Mutating a minibinder against a fungal glutathione peroxidase

The starting design was a helical, 94-residue minibinder that lay against a glutathione peroxidase from Agaricomycetes, using its second and third helices and the neighbouring loops. All structures and binding outcomes described here came from computation, and none was measured.

Target sequence: MAAKDLVESAIQENKVTVFSKSFCPYCKAAKSLFATNFPDVKLTVYELDQRDDGGDIQSYLAEKTGQRTVPNIFINQKHIGGNDSVQALHKKGELATLVA

Starting design: SNLSLKEKIKIIMEIIFKEFLKDLKKIGILNKELEKALKKEYDKIIKKLEKAKDNDKEKLKKIINYMRNLQAIFEGPSPPPHLIKKLYELVDKN

Co-folded model of the target and the binder:
Amino acid sequence: MAAKDLVESAIQENKVTVFSKSFCPYCKAAKSLFATNFPDVKLTVYELDQRDDGGDIQSYLAEKTGQRTVPNIFINQKHIGGNDSVQALHKKGELATLVA
Amino acid sequence: SNLSLKEKIKIIMEIIFKEFLKDLKKIGILNKELEKALKKEYDKIIKKLEKAKDNDKEKLKKIINYMRNLQAIFEGPSPPPHLIKKLYELVDKN
Repeated sequence: MAAKDLVESAIQENKVTVFSKSFCPYCKAAKSLFATNFPDVKLTVYELDQRDDGGDIQSYLAEKTGQRTVPNIFINQKHIGGNDSVQALHKKGELATLVA
Repeated sequence: SNLSLKEKIKIIMEIIFKEFLKDLKKIGILNKELEKALKKEYDKIIKKLEKAKDNDKEKLKKIINYMRNLQAIFEGPSPPPHLIKKLYELVDKN
């Protein structure tokens, strides 16, 4: 399954992985949070609207995590959630710890 | 009705999409740029539906899943469950 292999490799190989759509306001907000507050942390982004396999990736993520929505964010191989999740972690100071 | 399966599916998907845009407008995030992007994505899904065969249940279900994916751009209201269920039921019965 090509979508499964892509997703699992991305999560395994990268500290922070964001499955995103380029036009989505909440995806933009999450990416901006990382760019503004953690500019030295590499953010690996998959823009699903710009990929032919984007729909299959999104469907696999829903199966894997129970979350169909974008942004869909992984840090240190753990499913974090969406924009609300990373904003909440950041507000509590916990996002800095995760990305350190 | 004289409507084909794909025509029935398309009508329901159009209702779902219009309601989705209405919901985005209510919560204040729908601007012209986002609306244009969503319409472009919706048009891609409709083109896939038009190319699918009426008897290709697996592809038709995949297209319904693409519609669900389109609406999954925030953690707010989900698609109308009864309309999504009706789409899958139409495919399964034909």

On helix 2, binder Leu34, Ala37, Leu38 and Glu41 gathered around target Phe23. On helix 3, binder Lys62 formed a salt bridge with target Asp56, while binder Asn69 hydrogen-bonded to target Lys21, Gly55, Gln58, Ser59 and Arg68. The following binder loop, Ala72 to Glu75, reached a patch including target Cys24, Tyr26, Val70 and Asp84. Each variant was made from, and compared with, the best design up to that point, called the baseline.

1. A37I, F74L and E89D together were predicted to be strongly deleterious. Binder Phe74 had rested against target Tyr26, which the smaller leucine only grazed, and binder Ile29 lost that ring too. Binder Ile37 still met target Phe23, and position 89 stayed off the interface. Poorer coverage of Tyr26 was a plausible cause, though no mutation was isolated.

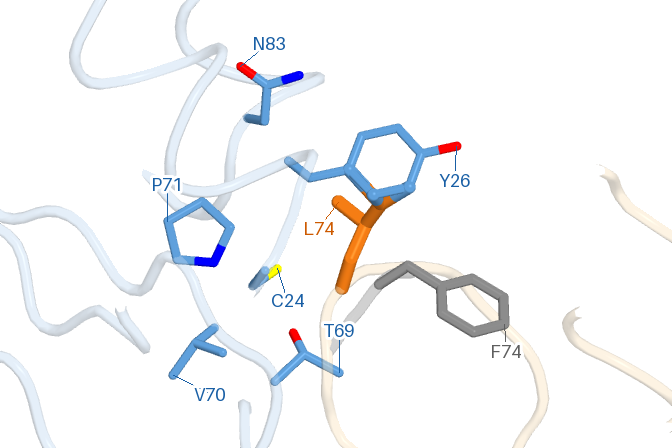
F74L near target Cys24, Tyr26 and Thr69, with the old side chain in gray, the new one in orange and target residues in blue. The close-ups each come from a single predicted structure, whose polar contacts are dashed; the text follows the consensus of the predictions, so the two can differ.

2. The variant with R68S and F74Y scored far below the baseline. Binder Arg68 had lain against target Arg68 despite their like charges, and binder Phe74 against target Tyr26. The mutations shortened one side chain and added a hydroxyl to the other, but the complex could not be modelled reliably, so contacts offered no explanation.

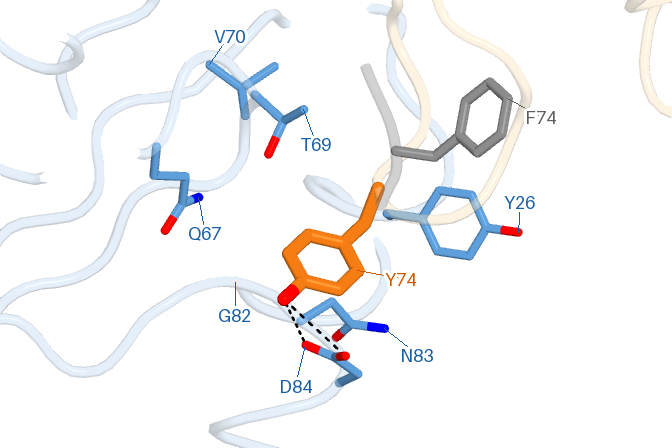
F74Y among target Tyr26, Thr69, Val70 and Asp84.

3. With A37M and K62Y, the modelled interaction got much weaker, and no dependable binding geometry emerged. Tyrosine could not reproduce the lysine's salt bridge to target Asp56, and methionine would need more room than alanine beside target Phe23. Either might have mattered.

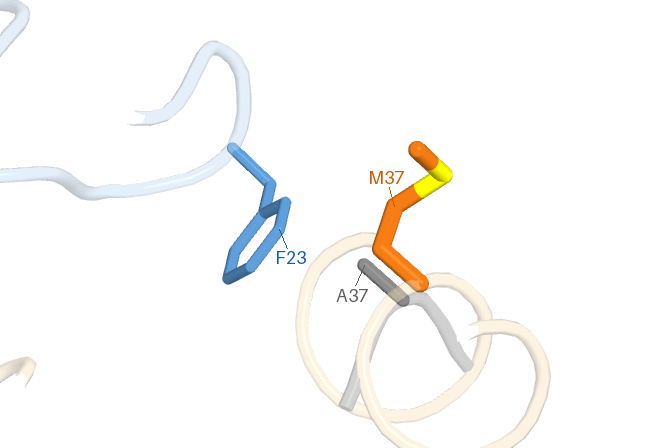
A37M beside target Phe23.

4. A37G alone was predicted to be strongly beneficial and became the baseline. Glycine only brushed target Phe23, where alanine had packed, but binder Glu33 now reached that ring and binder Glu41 gained a salt bridge to target Lys21. Binder Asn69 gave up its backbone hydrogen bond to the same lysine. Glycine usually costs a helix some stability, but removing the methyl group may have let its neighbours settle against the target.

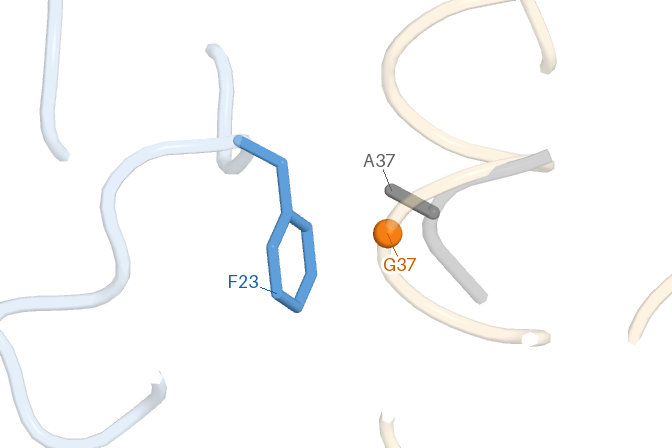
A37G next to target Phe23.

5. I73F scored below the baseline. In the baseline model, binder Ile73 sat against target Val70, whereas the phenylalanine lay on target Phe23. The larger side chain thus traded one hydrophobic partner for another, apparently without fitting any better.

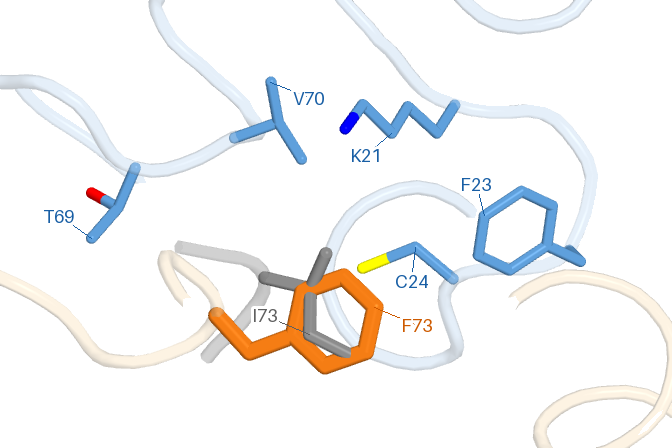
I73F with target Phe23, Cys24 and Val70.

6. E41Y made the modelled interaction much weaker. Tyrosine kept the glutamate's packing against target Lys21, Phe23 and Asp49, but had no charge to pair with the lysine. The salt bridge from binder Lys62 to target Asp56 also disappeared, as did binder Glu33's contact with target Phe23. This suggested that position 41 needed its carboxylate as well as its packing.

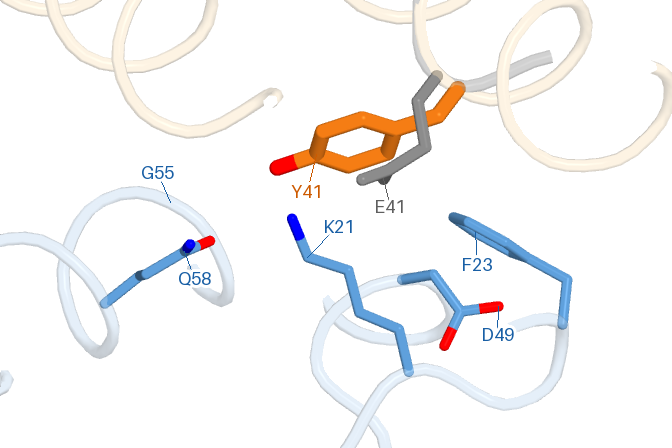
E41Y facing target Lys21, Phe23 and Asp49.

7. E75Q was predicted to be deleterious. Binder Glu75 had sat close to target Asp84, so the neutral amide removed a possible repulsion. However, glutamine hardly reached that aspartate and lost the hydrogen bond to the backbone of target Asn83. Those contacts were probably worth more than the relief from like charges.

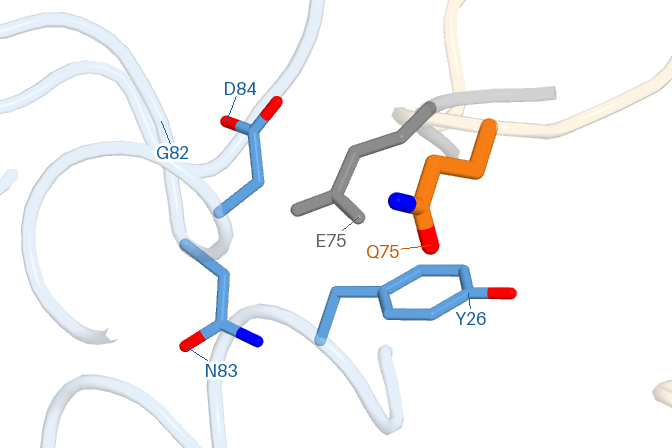
E75Q near target Gly82, Asn83 and Asp84.

8. Combining I11R, G37A and N69D gave a variant that scored far below the baseline. Binder position 11 had no lasting target contact before or after. With alanine back at 37, binder Glu33 left target Phe23 and binder Glu41 stopped packing against target Lys21, consistent with a need for glycine. Binder Asp69 gained a salt bridge to target Arg68 but lost the asparagine's hydrogen bonds to target Gly55, Gln58 and Ser59.

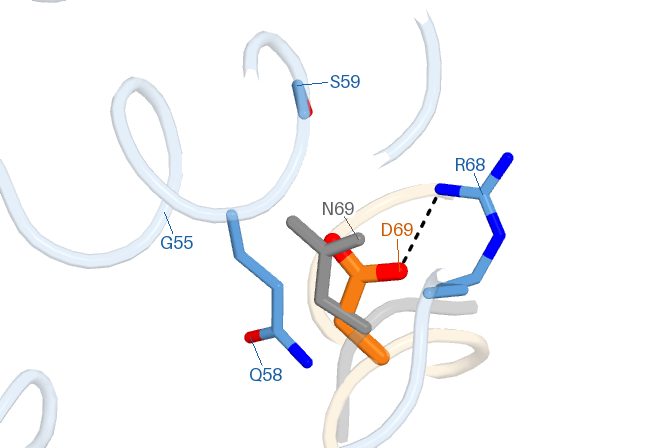
N69D among target Gly55, Gln58, Ser59 and Arg68.

9. E41F with N69T was predicted to be strongly deleterious. The binder could not be placed with confidence, so the new contacts were unknown. Chemically, phenylalanine removed the charge that had paired with target Lys21, and the short, branched threonine was unlikely to reproduce the hydrogen bonds of binder Asn69.

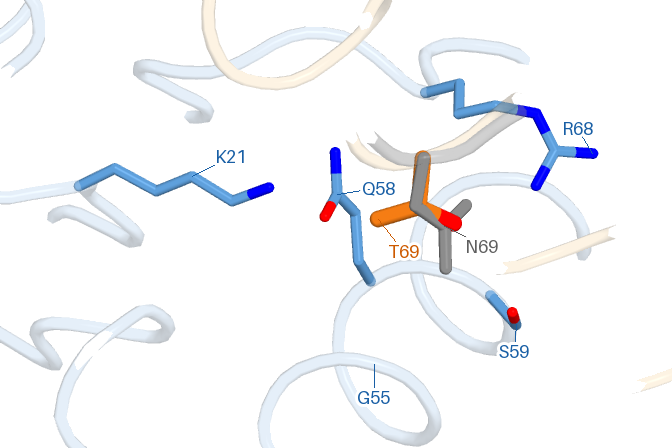
N69T, with the variant laid onto the earlier design's pose, near target Gly55, Gln58, Ser59 and Arg68.

10. With L34M, Y66H and E75P, the modelled interaction got stronger, and all three entered the baseline. Binder Met34 covered target Phe23 and Pro25 as leucine had, and binder His66 kept the tyrosine's contacts with target Gly55 and Asp56. Proline removed the charge beside target Asp84 and, unlike the earlier glutamine, found a new partner, lying against target Tyr26 with a backbone hydrogen bond. Binder Ile73 also reached Tyr26 and binder Phe74 met target Thr69, although binder Ala72 lost its backbone bond to target Val70. The loop contacts changed most, but no single mutation could be credited.

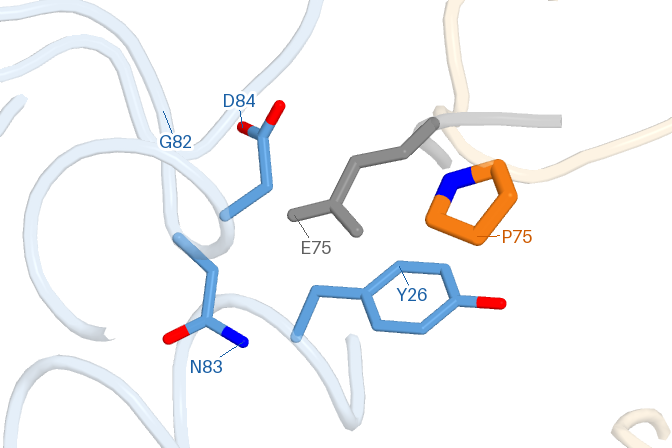
E75P with target Tyr26, Asn83 and Asp84.

11. H66Q plus N69D scored far below the baseline. Binder Gln66 lost the histidine's hold on target Gly55 and Asp56. Binder Asp69 again paired with target Arg68 while losing hydrogen bonds to target Gly55 and Ser59. Aspartate lacks the amide group that can donate to a backbone carbonyl, which may have hurt both variants containing it.

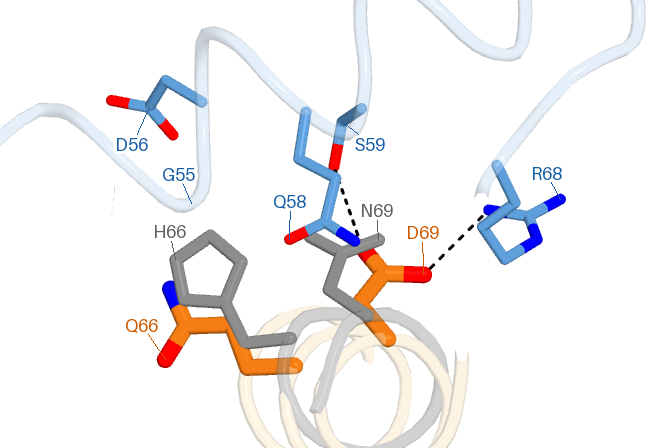
N69D and H66Q beside target Gly55, Asp56, Ser59 and Arg68.

12. K44N weakened the modelled interaction. Binder Lys44 had hydrogen-bonded to the backbone of target Asp49, whereas asparagine made no persistent contact, probably because it was too short. The backbone bond between binder Ala72 and target Val70 returned but evidently did not compensate.

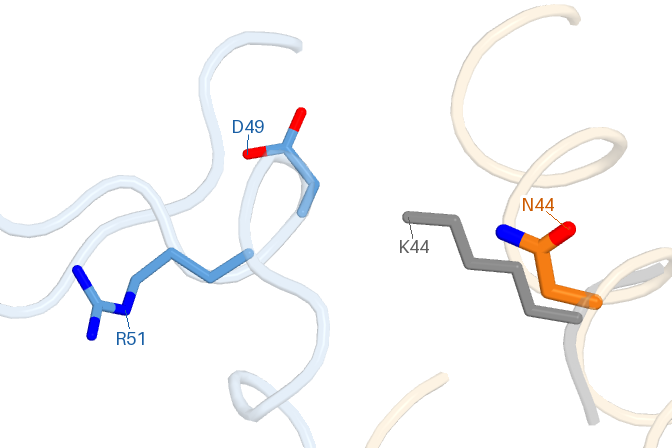
K44N near target Asp49 and Arg51.

13. N65D and I73F together were predicted to be beneficial, and both were carried forward. Binder Asn65 had only skimmed target Ser59 and Arg68, while aspartate hydrogen-bonded to the serine and formed a salt bridge with the arginine. Binder Phe73 spread across target Phe23, Cys24, Tyr26 and Val70, where isoleucine had met only Tyr26. Since I73F had scored below an earlier baseline, either the intervening mutations, perhaps E75P, had helped seat the ring, or N65D outweighed its cost.

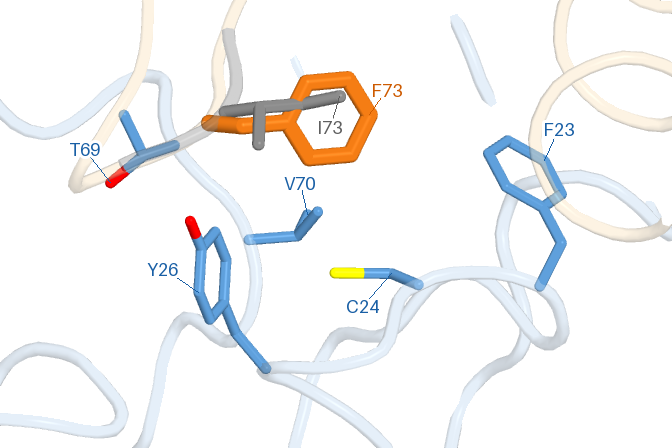
I73F among target Phe23, Cys24, Tyr26 and Val70.

14. After R68A and P75F, the modelled interaction was much weaker. Binder Ala68 still touched target Arg68, now without the like charge. Binder Phe75, however, lost the proline's contacts with target Tyr26, and binder Ile29 and Phe73 came away from that ring as well. Proline's restricted backbone may have been organising the loop, though a cost from R68A could not be excluded.

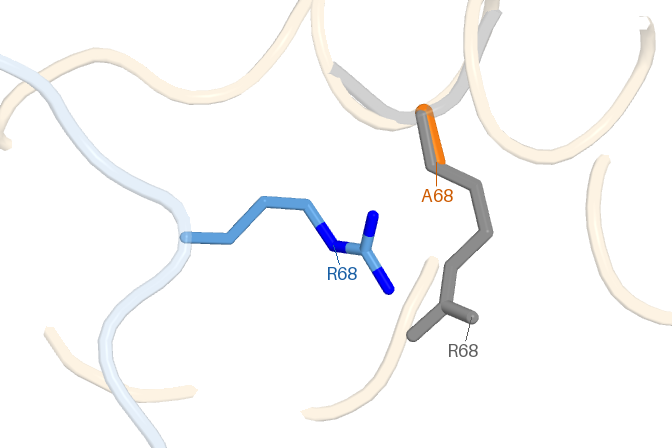
Binder R68A opposite target Arg68.

15. E41R scored far below the baseline, and no trustworthy arrangement of the complex was found. The mutation reversed the charge of the residue paired with target Lys21, so attraction presumably turned into repulsion. This agreed with the predicted cost of tyrosine at the same position.

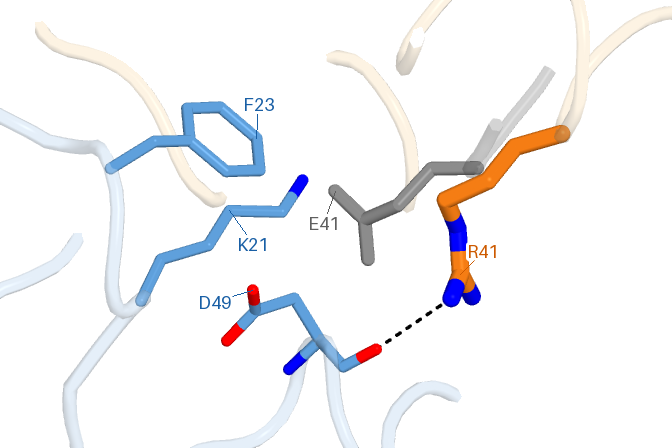
E41R with target Lys21, Phe23 and Asp49.

16. The pair D65W and F73W was predicted to be strongly deleterious. Binder Trp65 lay against target Ser59 and Arg68 without the aspartate's hydrogen bond or salt bridge. Binder Trp73 kept target Phe23 and Cys24 but lost Tyr26 and Val70, suggesting that the larger ring fitted this patch less well.

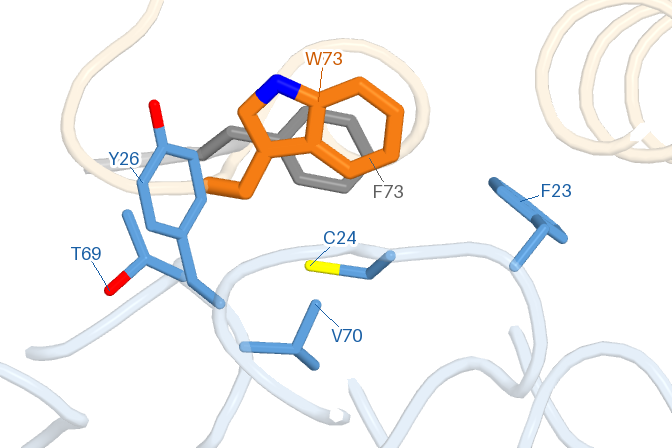
F73W near target Phe23, Cys24, Tyr26 and Val70.

17. K62N with F74S was predicted to be roughly neutral, and the baseline was retained. Binder Asn62 replaced the salt bridge to target Asp56 with a hydrogen bond. Binder Ser74 kept the contact with target Thr69 but not with Asp84. Both positions seemed tolerant when some contact survived, although opposing effects could have cancelled.

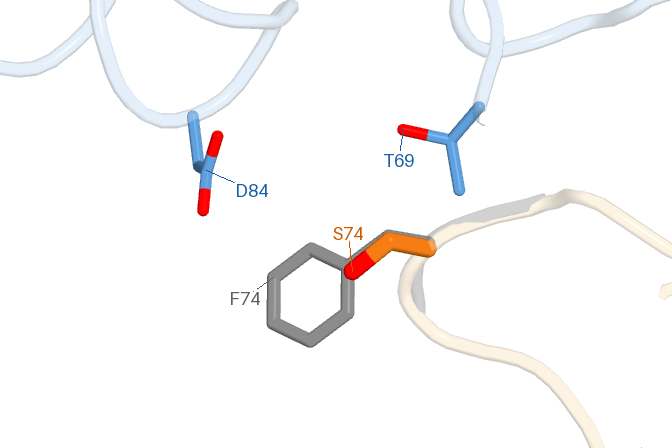
F74S beside target Thr69 and Asp84.

The best design overall was variant 13, which carried L34M, A37G, N65D, Y66H, I73F and E75P. It scored far above the starting design, and its interface was predicted with confidence.

Final design: SNLSLKEKIKIIMEIIFKEFLKDLKKIGILNKEMEKGLKKEYDKIIKKLEKAKDNDKEKLKKIIDHMRNLQAFFPGPSPPPHLIKKLYELVDKN

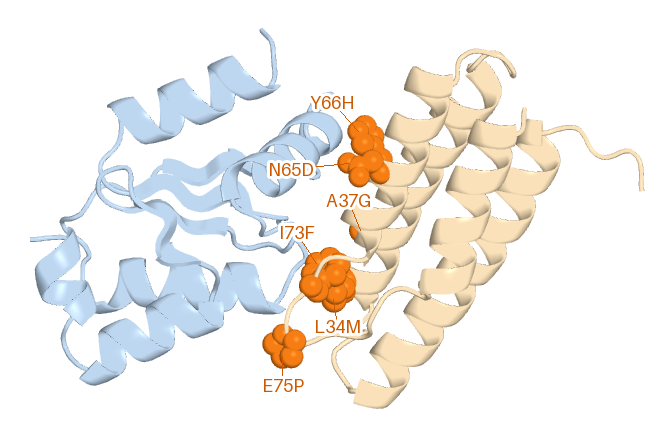
The whole final complex, with the target in pale blue, the binder in pale orange and side chains that differ from the start as orange spheres.

For this target, the predictions favored close packing around its Phe23 and Tyr26, supported by well-placed polar groups. Around target Phe23, they favored glycine at binder position 37, with Glu33, Met34 and Leu38 touching the ring. Single mutations supported an acidic residue at binder 41 for target Lys21, and a long hydrogen-bond donor at binder 44 for the backbone of target Asp49.

The remaining preferences rested mostly on combined mutations and were less certain. On helix 3, the predictions favored binder Asn69 for its amide hydrogen bonds, Asp65 opposite target Arg68, and a hydrogen-bonding ring at binder 66 over target Gly55 and Asp56. In the loop, they favored binder Pro75 together with Phe73, both against target Tyr26. They disfavored variants with added bulk at binder 37, an aromatic or positive residue at 41, aspartate at 69 or tryptophans at 65 and 73, and those that removed a like charge at the expense of existing contacts.